Researcher: The target is Immunity protein 50 from Gammaproteobacteria: MEVMDWRELQVFTGIDLNDSFVISWSLDKTCLVFELEASIWPESPAYKTPLANEYTCYRRMSLIFDQIESVDGLKPVEDVKPTSDPDMSKDYGCVDTLATTKFGYIMSGEFGVLKIVGGTLSLQFHT

The starting antibody Fv, numbered sequentially along each chain, is: VH: EVKLEESGGGLVQPGGSMKLSCAASGFTSHKHKLDWVRQSPEKGLEWVAEIGRSSPNPAIHYAESVKGRFTVSRDDSKSSVYLQMNSLRAEDTGIYYCSGPPGTYWGQGTLVTVSA VL: QVVLTQSPGIMSASPGEKVTITCSASSSVKYFYWFQQKPGTSPKLWIYSASKLQSGVPARFRGSGSGTSYSLTISRMEAEDAATYYCQQLKGYLWTFGGGTKLEIK

The predicted pose of the binder on its target:
Amino acid sequence: MEVMDWRELQVFTGIDLNDSFVISWSLDKTCLVFELEASIWPESPAYKTPLANEYTCYRRMSLIFDQIESVDGLKPVEDVKPTSDPDMSKDYGCVDTLATTKFGYIMSGEFGVLKIVGGTLSLQFHT
Amino acid sequence: EVKLEESGGGLVQPGGSMKLSCAASGFTSHKHKLDWVRQSPEKGLEWVAEIGRSSPNPAIHYAESVKGRFTVSRDDSKSSVYLQMNSLRAEDTGIYYCSGPPGTYWGQGTLVTVSA
Amino acid sequence: QVVLTQSPGIMSASPGEKVTITCSASSSVKYFYWFQQKPGTSPKLWIYSASKLQSGVPARFRGSGSGTSYSLTISRMEAEDAATYYCQQLKGYLWTFGGGTKLEIK
């Protein structure tokens, strides 16, 4: 079982996690969910032509780890100071790393340095 | 309206050091990764380094040919990305560009000549 | 690391001639691009997602291919098309470029 960086995962074809903004996250029993403003490239089926004043295509997307056995290193949202942009929008940085491991996943960002054991990763785009 | 402008190139001796700058304007540069790409007659276009969007730990990656010698960094208060080049070699000679994602925007380049 | 091999290295074409430039990859790639560069200028993104023309690129250009085999075609050569064309791929975080094809007008 190889360690695979998120760039090598088919589910992230046309999605740039290092250019995506983390909006919030939650853990409910065995389901870990990150809400993202995801950066979408033309190679993704979720791609839409950017609006007239937009630089890239951004879409709201849930990054879901379901049926996880455990997660270590996750900070509660209330314990993390959001980044404030000049336009008064707030985010919690980007997904700095995400990779598969033989036992699950590793993931990092302002939300913490995570070891996720077990689980199934999926994406859900919002309308 | 998007502009990338490289500076800091020049003549340097082998083993020397040089720091390049890429000033970004016309977009929210701190929200985007930037790449350094160089070009020489001998090797053509060669990717050098990537620095991810601003965060406490931006993603940073290097080409094998420069790993351990080059360091990329950013200063968002100046909307700038930097390439610190140490232990320079003749094969590092070329025009250095910064490039916006995903290769859509390029600066005009700055020439680095490594020669005795 | 993925190696991109462009063919030919140099070619000439008369106005109106069909031009085909090829680029082969040592392994399958996800993201594939073509760049045009004229002397004294920076590279310009020409074709993205293997086959989609960047804004402002003439309709006589076409990109095609998948996996390990890609091509750029000009249906009818024009003098302004004389340039060097580079293929480029992205696998993981690594950019790699082909060696370039210098296209000259006869």
């Amino acid at each position: 079982m190889e360690v695979m960086d998120w760039r090598e995962l088919q589910v992230f074809t046309g999605i740039d996690l290092n250019d995506s903004f983390v909006i919030s996250w939650s853990l409910d029993k065995t389901c870990l969910v990150f809400e993202l403003e995801a950066s979408i490239w033309p190679e993704s089926p979720a791609y839409k032509t950017p609006l007239a004043n937009e630089y890239t295509c951004y879409r709201r997307m849930s990054l879901i780890f379901d049926q996880i056995e455990s997660v270590d290193g996750l900070k509660p949202v209330e314990d993390v100071k959001p980044t404030s942009d000049p336009d008064m929008s707030k985010d919690y940085g980007c997904v700095d790393t995400l990779a598969t491991t033989k036992f699950g996943y590793i993931m990092s960002g302002e939300f913490g340095v995570l070891k996720i054991v077990g689980g199934t990763l999926s994406l859900q785009f919002h309308t | 309206e998007v502009k990338l402008e490289e500076s800091g190139g020049g003549l340097v001796q082998p083993g020397g050091s040089m720091k390049l700058s890429c000033a970004a304007s016309g977009f929210t540069s701190h929200k985007h990764k930037l790449d350094w790409v160089r070009q020489s007659p001998e090797k053509g276009l060669e990717w050098v380094a990537e620095i991810g969007r601003s965060s406490p730990n931006p993603a940073i990656h290097y080409a094998e040919s420069v790993k351990g010698r080059f360091t990329v960094s950013r200063d968002d208060s100046k909307s700038s990305v930097y390439l610190q080049m140490n232990s320079l070699r003749a094969e590092d000679t070329g025009i250095y560009y910064c490039s916006g994602p995903p290769g859509t925007y390029w600066g005009q380049g700055t020439l680095v000549t490594v020669s005795a | 690391q993925v190696v991109l091999t462009q063919s030919p290295g140099i070619m000439s074409a008369s106005p109106g001639e069909k031009v085909t430039i090829t680029c082969s990859a040592s392994s399958s790639v996800k993201y594939f691009y073509w760049f045009q560069q004229k002397p004294g200028t920076s590279p310009k993104l020409w074709i993205y997602s293997a086959s989609k023309l960047q804004s402002g690129v003439p309709a006589r250009f076409r990109g095609s291919g998948s996996g390990t085999s890609y091509s750029l075609t000009i249906s009818r050569m024009e003098a302004e098309d004389a340039a060097t064309y580079y293929c480029q791929q992205l696998k993981g975080y690594l950019w790699t470029f082909g060696g370039g094809t210098k296209l000259e007008i006869k």

Modeller: All structures and binding effects here are computed predictions, not experimental measurements.

Researcher: What does heavy-chain Leu34Met + Pro56Asn do in the first round?

Modeller: Predicted affinity rises, making this the current lead. Pro56 only grazed target Glu110, whereas the Asn56 amide hydrogen-bonds to target Thr83. Met34 brushes target Tyr55. Either mutation could be responsible.

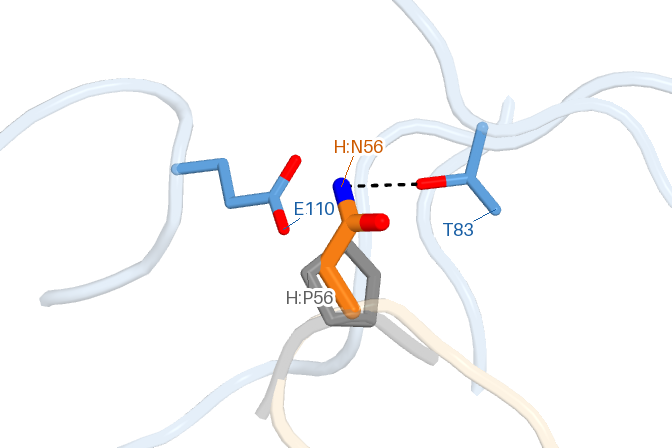
Heavy-chain Pro56Asn near target Thr83 and Glu110, with the old side chain gray, the new orange and target residues blue. The close-ups each come from a single predicted structure, whose polar contacts are dashed; the text follows the consensus of the predictions, so the two can differ.

Researcher: And heavy-chain Thr28Gln + Asn56Ile with light-chain Lys30Thr?

Modeller: Predicted affinity falls. These positions lose their hydrogen bonds to target Glu54, Thr83 and Thr13 respectively, and the replacements make only faint contact.

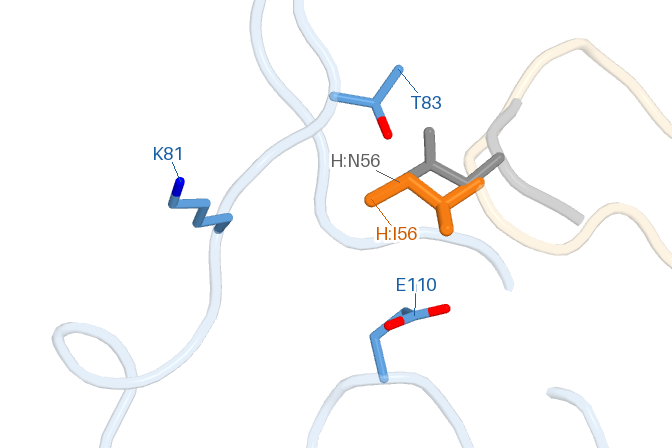
Heavy-chain Asn56Ile near target Lys81, Thr83 and Glu110.

Researcher: What about heavy-chain His30Asp + Lys33Trp + Asn57Tyr?

Modeller: It is predicted to bind far worse. Neutral tryptophan cannot keep Lys33's salt bridge to target Asp16, Asp30 loses histidine's packing against target Asp85, and Tyr57 finds no stable partner. The binder also shifts.

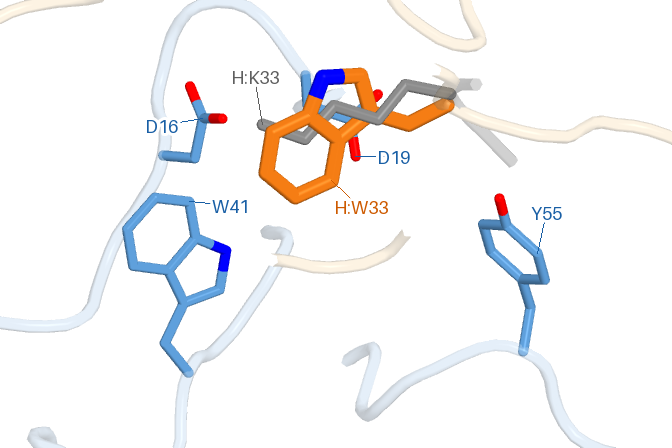
Heavy-chain Lys33Trp near target Asp16, Asp19 and Tyr55.

Researcher: Heavy-chain Lys33Tyr + Arg53His?

Modeller: Predicted affinity is much lower. Both new rings contact target Asp19 in a shifted pose, but salt bridges to target Asp16 and Glu37 disappear. This acidic surface seems to prefer positive charges.

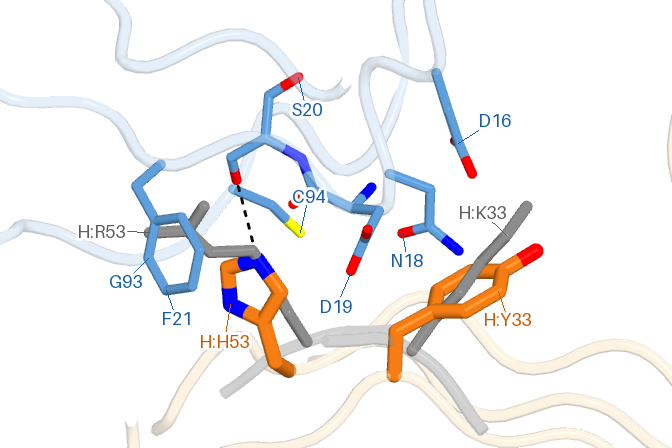
Heavy-chain Lys33Tyr + Arg53His near target Asp16, Asp19 and Phe21.

Researcher: How does light-chain Lys30Arg + Tyr33Asn fare?

Modeller: The predicted effect is negative. Arg30 keeps the hydrogen bond to target Thr13 and adds one to Gln10, but Asn33 loses tyrosine's faint contact with target Trp41 and Glu43. Heavy-chain Arg53 also loses its salt bridge, which may contribute.

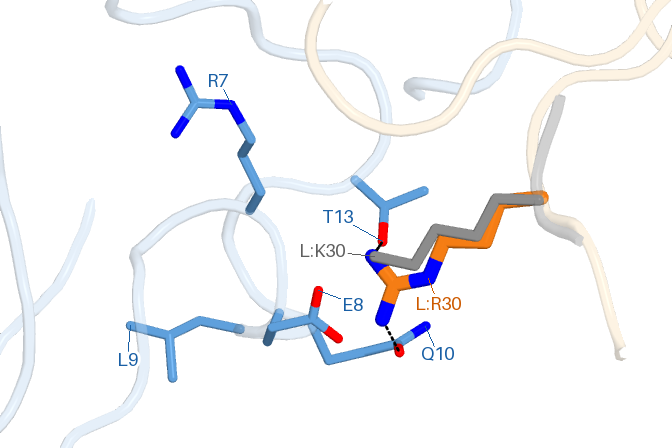
Light-chain Lys30Arg near target Gln10 and Thr13.

Researcher: And heavy-chain Thr28Ile + Tyr105Thr with light-chain Tyr31Lys?

Modeller: Predicted affinity falls sharply. Thr28 hydrogen-bonded to target Glu54, Tyr105 lay against target Tyr55, and Tyr31 bonded to the target's Gly14 backbone. The mutant cannot be placed reliably, so its contacts are unknown.

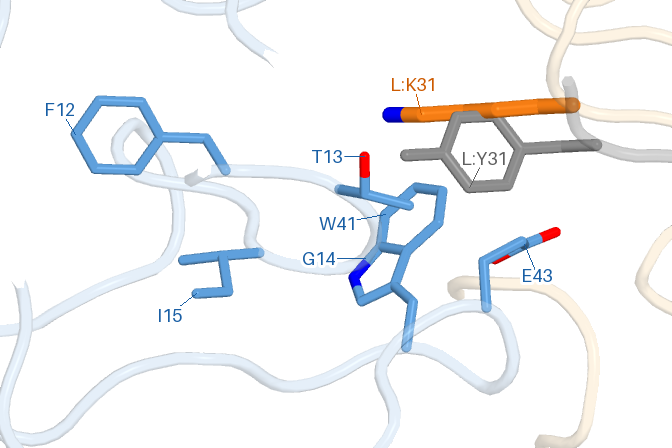
Light-chain Tyr31Lys near target Gly14, Trp41 and Glu43.

Researcher: What does heavy-chain Asn56Ile do alone?

Modeller: It is predicted to boost binding and becomes the current lead. Ile56 trades the bond to target Thr83 for packing and a backbone hydrogen bond with target Glu110. The binder resettles, and heavy-chain Lys31 gains salt bridges to target Asp85 and Asp91. The accompanying mutations probably masked this benefit in the second round.

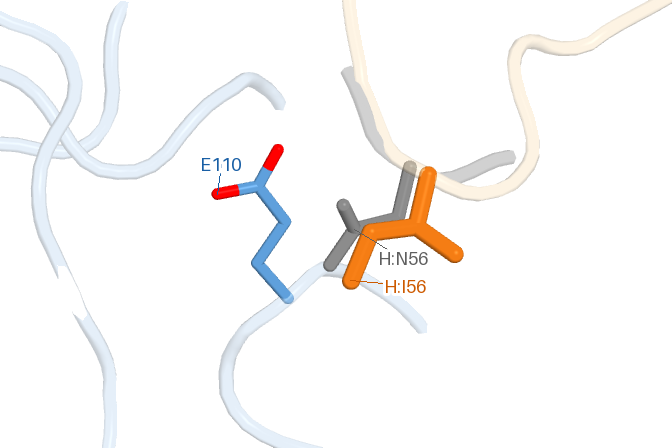
Heavy-chain Asn56Ile beside target Glu110.

Researcher: Heavy-chain Arg53Trp + Gly100Ile with light-chain Lys30His?

Modeller: The predicted effect is strongly negative. Trp53 still lies against target Phe21 but loses arginine's salt bridge, which now involves target Asp91. His30 loses hydrogen bonds to target Arg7 and Thr13. Ile100's added packing against target Tyr55 apparently cannot compensate.

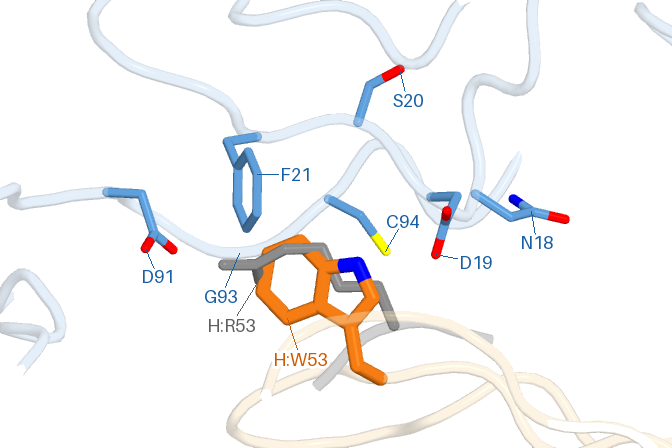
Heavy-chain Arg53Trp near target Asp19, Phe21 and Asp91.

Researcher: What about light-chain Tyr31Phe + Tyr93Asn?

Modeller: Predicted affinity is far lower. Phenylalanine lacks the hydroxyl that bonded to the target's Gly14 backbone, and neighbouring light-chain Lys30 releases target Thr13. Asn93 retains contact with target Arg7, so the missing hydroxyl is the likelier cause, though it is not isolated.

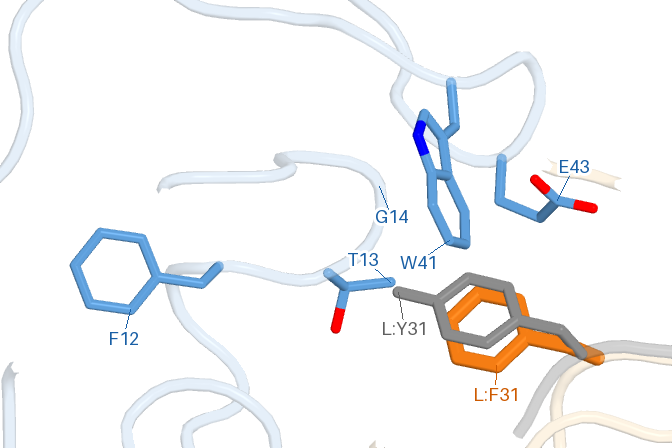
Light-chain Tyr31Phe near target Thr13, Gly14 and Glu43.

Researcher: And heavy-chain Ile56Leu?

Modeller: Predicted affinity is essentially unchanged, so Ile56 stays. The similarly hydrophobic leucine preserves both the packing and the backbone hydrogen bond with target Glu110.

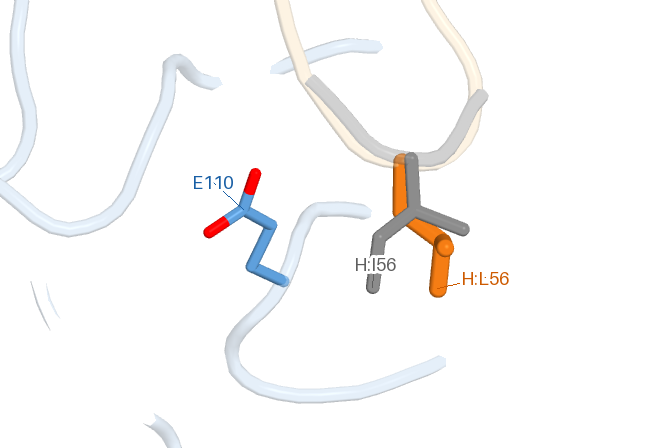
Heavy-chain Ile56Leu beside target Glu110.

Researcher: How does heavy-chain Met34Leu + Pro101Ala + Pro102Arg fare?

Modeller: Predicted affinity is higher, and all three enter the current lead. Arg102 keeps proline's contact with target Trp41 and adds a salt bridge to target Glu43. Ala101, with a backbone NH that proline lacks, gains a backbone hydrogen bond to target Tyr55, though heavy-chain Lys33 loses one. Both additions plausibly help, while restored Leu34, like methionine, only grazes that tyrosine.

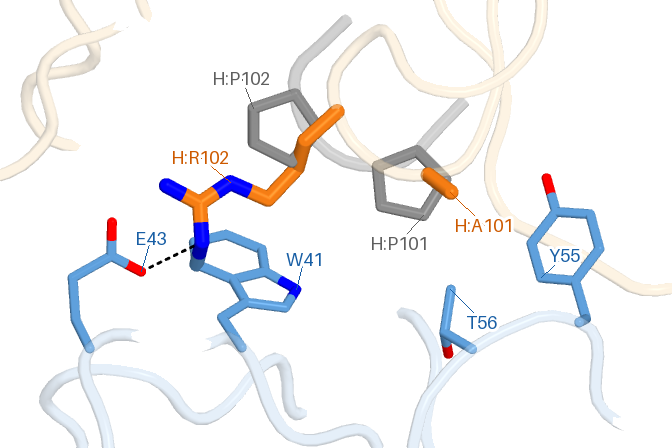
Heavy-chain Pro101Ala + Pro102Arg near target Trp41, Glu43 and Tyr55.

Researcher: Heavy-chain Phe27Tyr + Arg102Lys with light-chain Gly92Leu?

Modeller: The predicted effect is about neutral, and the current lead stands. Tyr27 keeps the contact with target Asn53, and Lys102 the salt bridge to target Glu43. Leu92 gains packing against target Arg7 and Glu8, while light-chain Tyr93 loses its contact with that arginine.

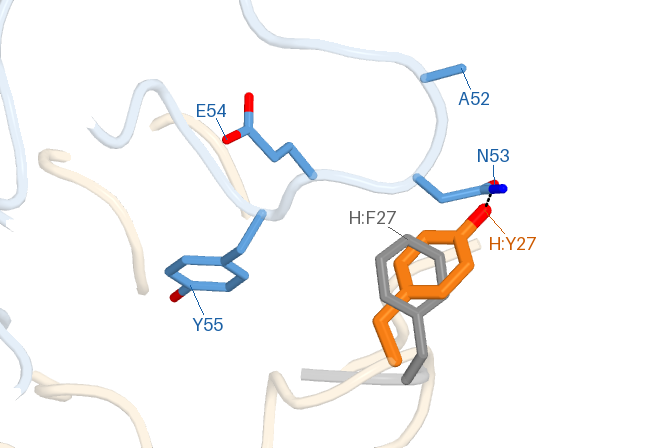
Heavy-chain Phe27Tyr near target Asn53 and Tyr55.

Researcher: What does heavy-chain Pro58Tyr do?

Modeller: It is predicted to diminish binding. Both residues merely skim target Asp96, so direct contacts do not explain it. Proline may support the loop's shape, since heavy-chain Ser55 loses its hydrogen bond to target Cys94, and heavy-chain Glu50 its salt bridge to target Arg7.

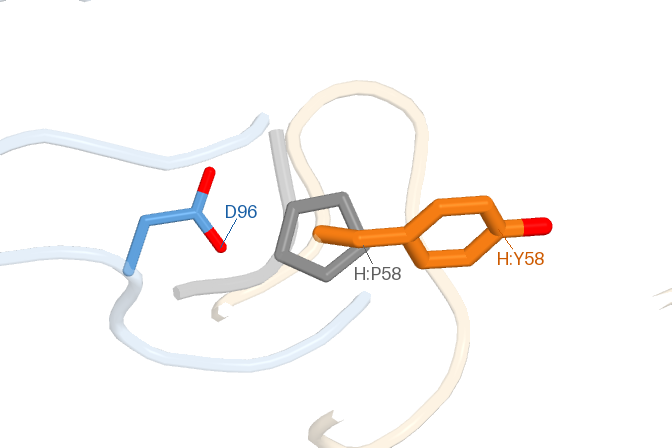
Heavy-chain Pro58Tyr beside target Asp96.

Researcher: And heavy-chain Arg53Tyr + Ser55Gly with light-chain Gly92His?

Modeller: This is predicted to bind worse. Tyr53 replaces the salt bridge to target Asp91 with a hydrogen bond, and Gly55 swaps serine's bonds to target Cys94 and Asp96 for a backbone bond to Glu110. His92's new bond to target Glu8 seems insufficient compensation.

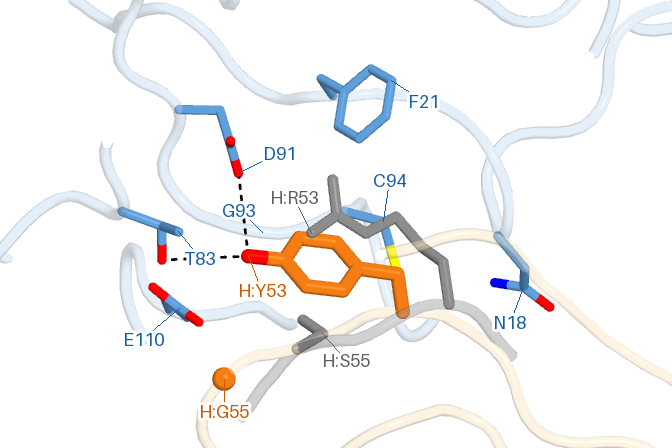
Heavy-chain Arg53Tyr + Ser55Gly near target Asp91, Cys94 and Glu110.

Researcher: What about heavy-chain Thr28Gly + Ile56Leu with light-chain Tyr93Asn?

Modeller: Predicted affinity is lower. Leu56 loses packing against target Gly109, and Asn93 has only a faint remnant of tyrosine's contact with target Arg7. Neither Thr28 nor Gly28 has a stable partner. Leucine was neutral earlier, which tentatively implicates the other mutations.

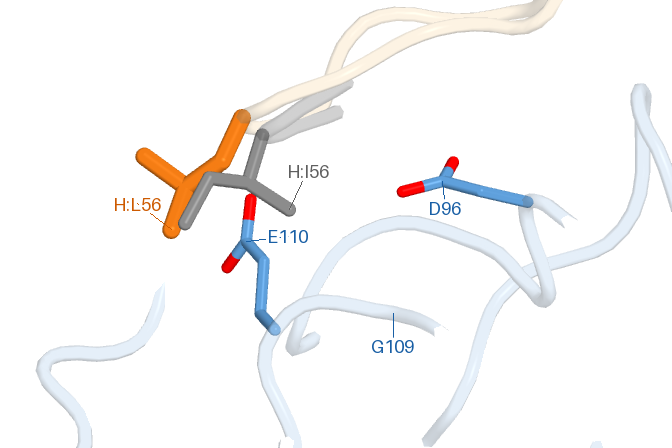
Heavy-chain Ile56Leu near target Asp96, Gly109 and Glu110.

Researcher: Which design is best overall?

Modeller: The eleventh round's design is predicted to bind far better than the start, with a confidently modelled interface. Its net change is heavy-chain Pro56Ile + Pro101Ala + Pro102Arg: VH: EVKLEESGGGLVQPGGSMKLSCAASGFTSHKHKLDWVRQSPEKGLEWVAEIGRSSINPAIHYAESVKGRFTVSRDDSKSSVYLQMNSLRAEDTGIYYCSGARGTYWGQGTLVTVSA VL: QVVLTQSPGIMSASPGEKVTITCSASSSVKYFYWFQQKPGTSPKLWIYSASKLQSGVPARFRGSGSGTSYSLTISRMEAEDAATYYCQQLKGYLWTFGGGTKLEIK

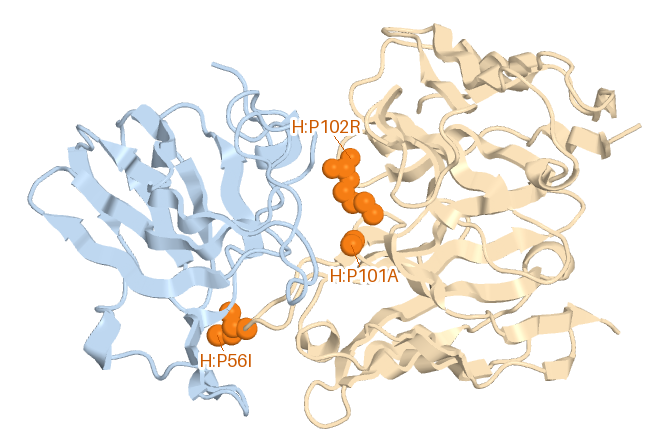
The final complex, with the target pale blue, the binder pale orange and side chains differing from the start as orange spheres.

Researcher: What does this target want from a binder?

Modeller: The predictions favor positive charges facing its acidic residues: heavy-chain Lys31, Lys33 and Arg53 against the target's Asp85, Asp16 and Asp91, and arginine or lysine at heavy-chain 102 against target Glu43. They also favor a branched hydrophobic residue at heavy-chain 56 beside target Glu110, heavy-chain Ala101 and Tyr105 around target Tyr55, and hydroxyls on heavy-chain Ser55 and light-chain Tyr31 to reach the target's backbone.

They argue against tyrosine in place of heavy-chain Pro58 and, though only from combined mutations, against aromatic rings at heavy-chain 33 or 53 and replacing light-chain Lys30, Tyr31 or Tyr93.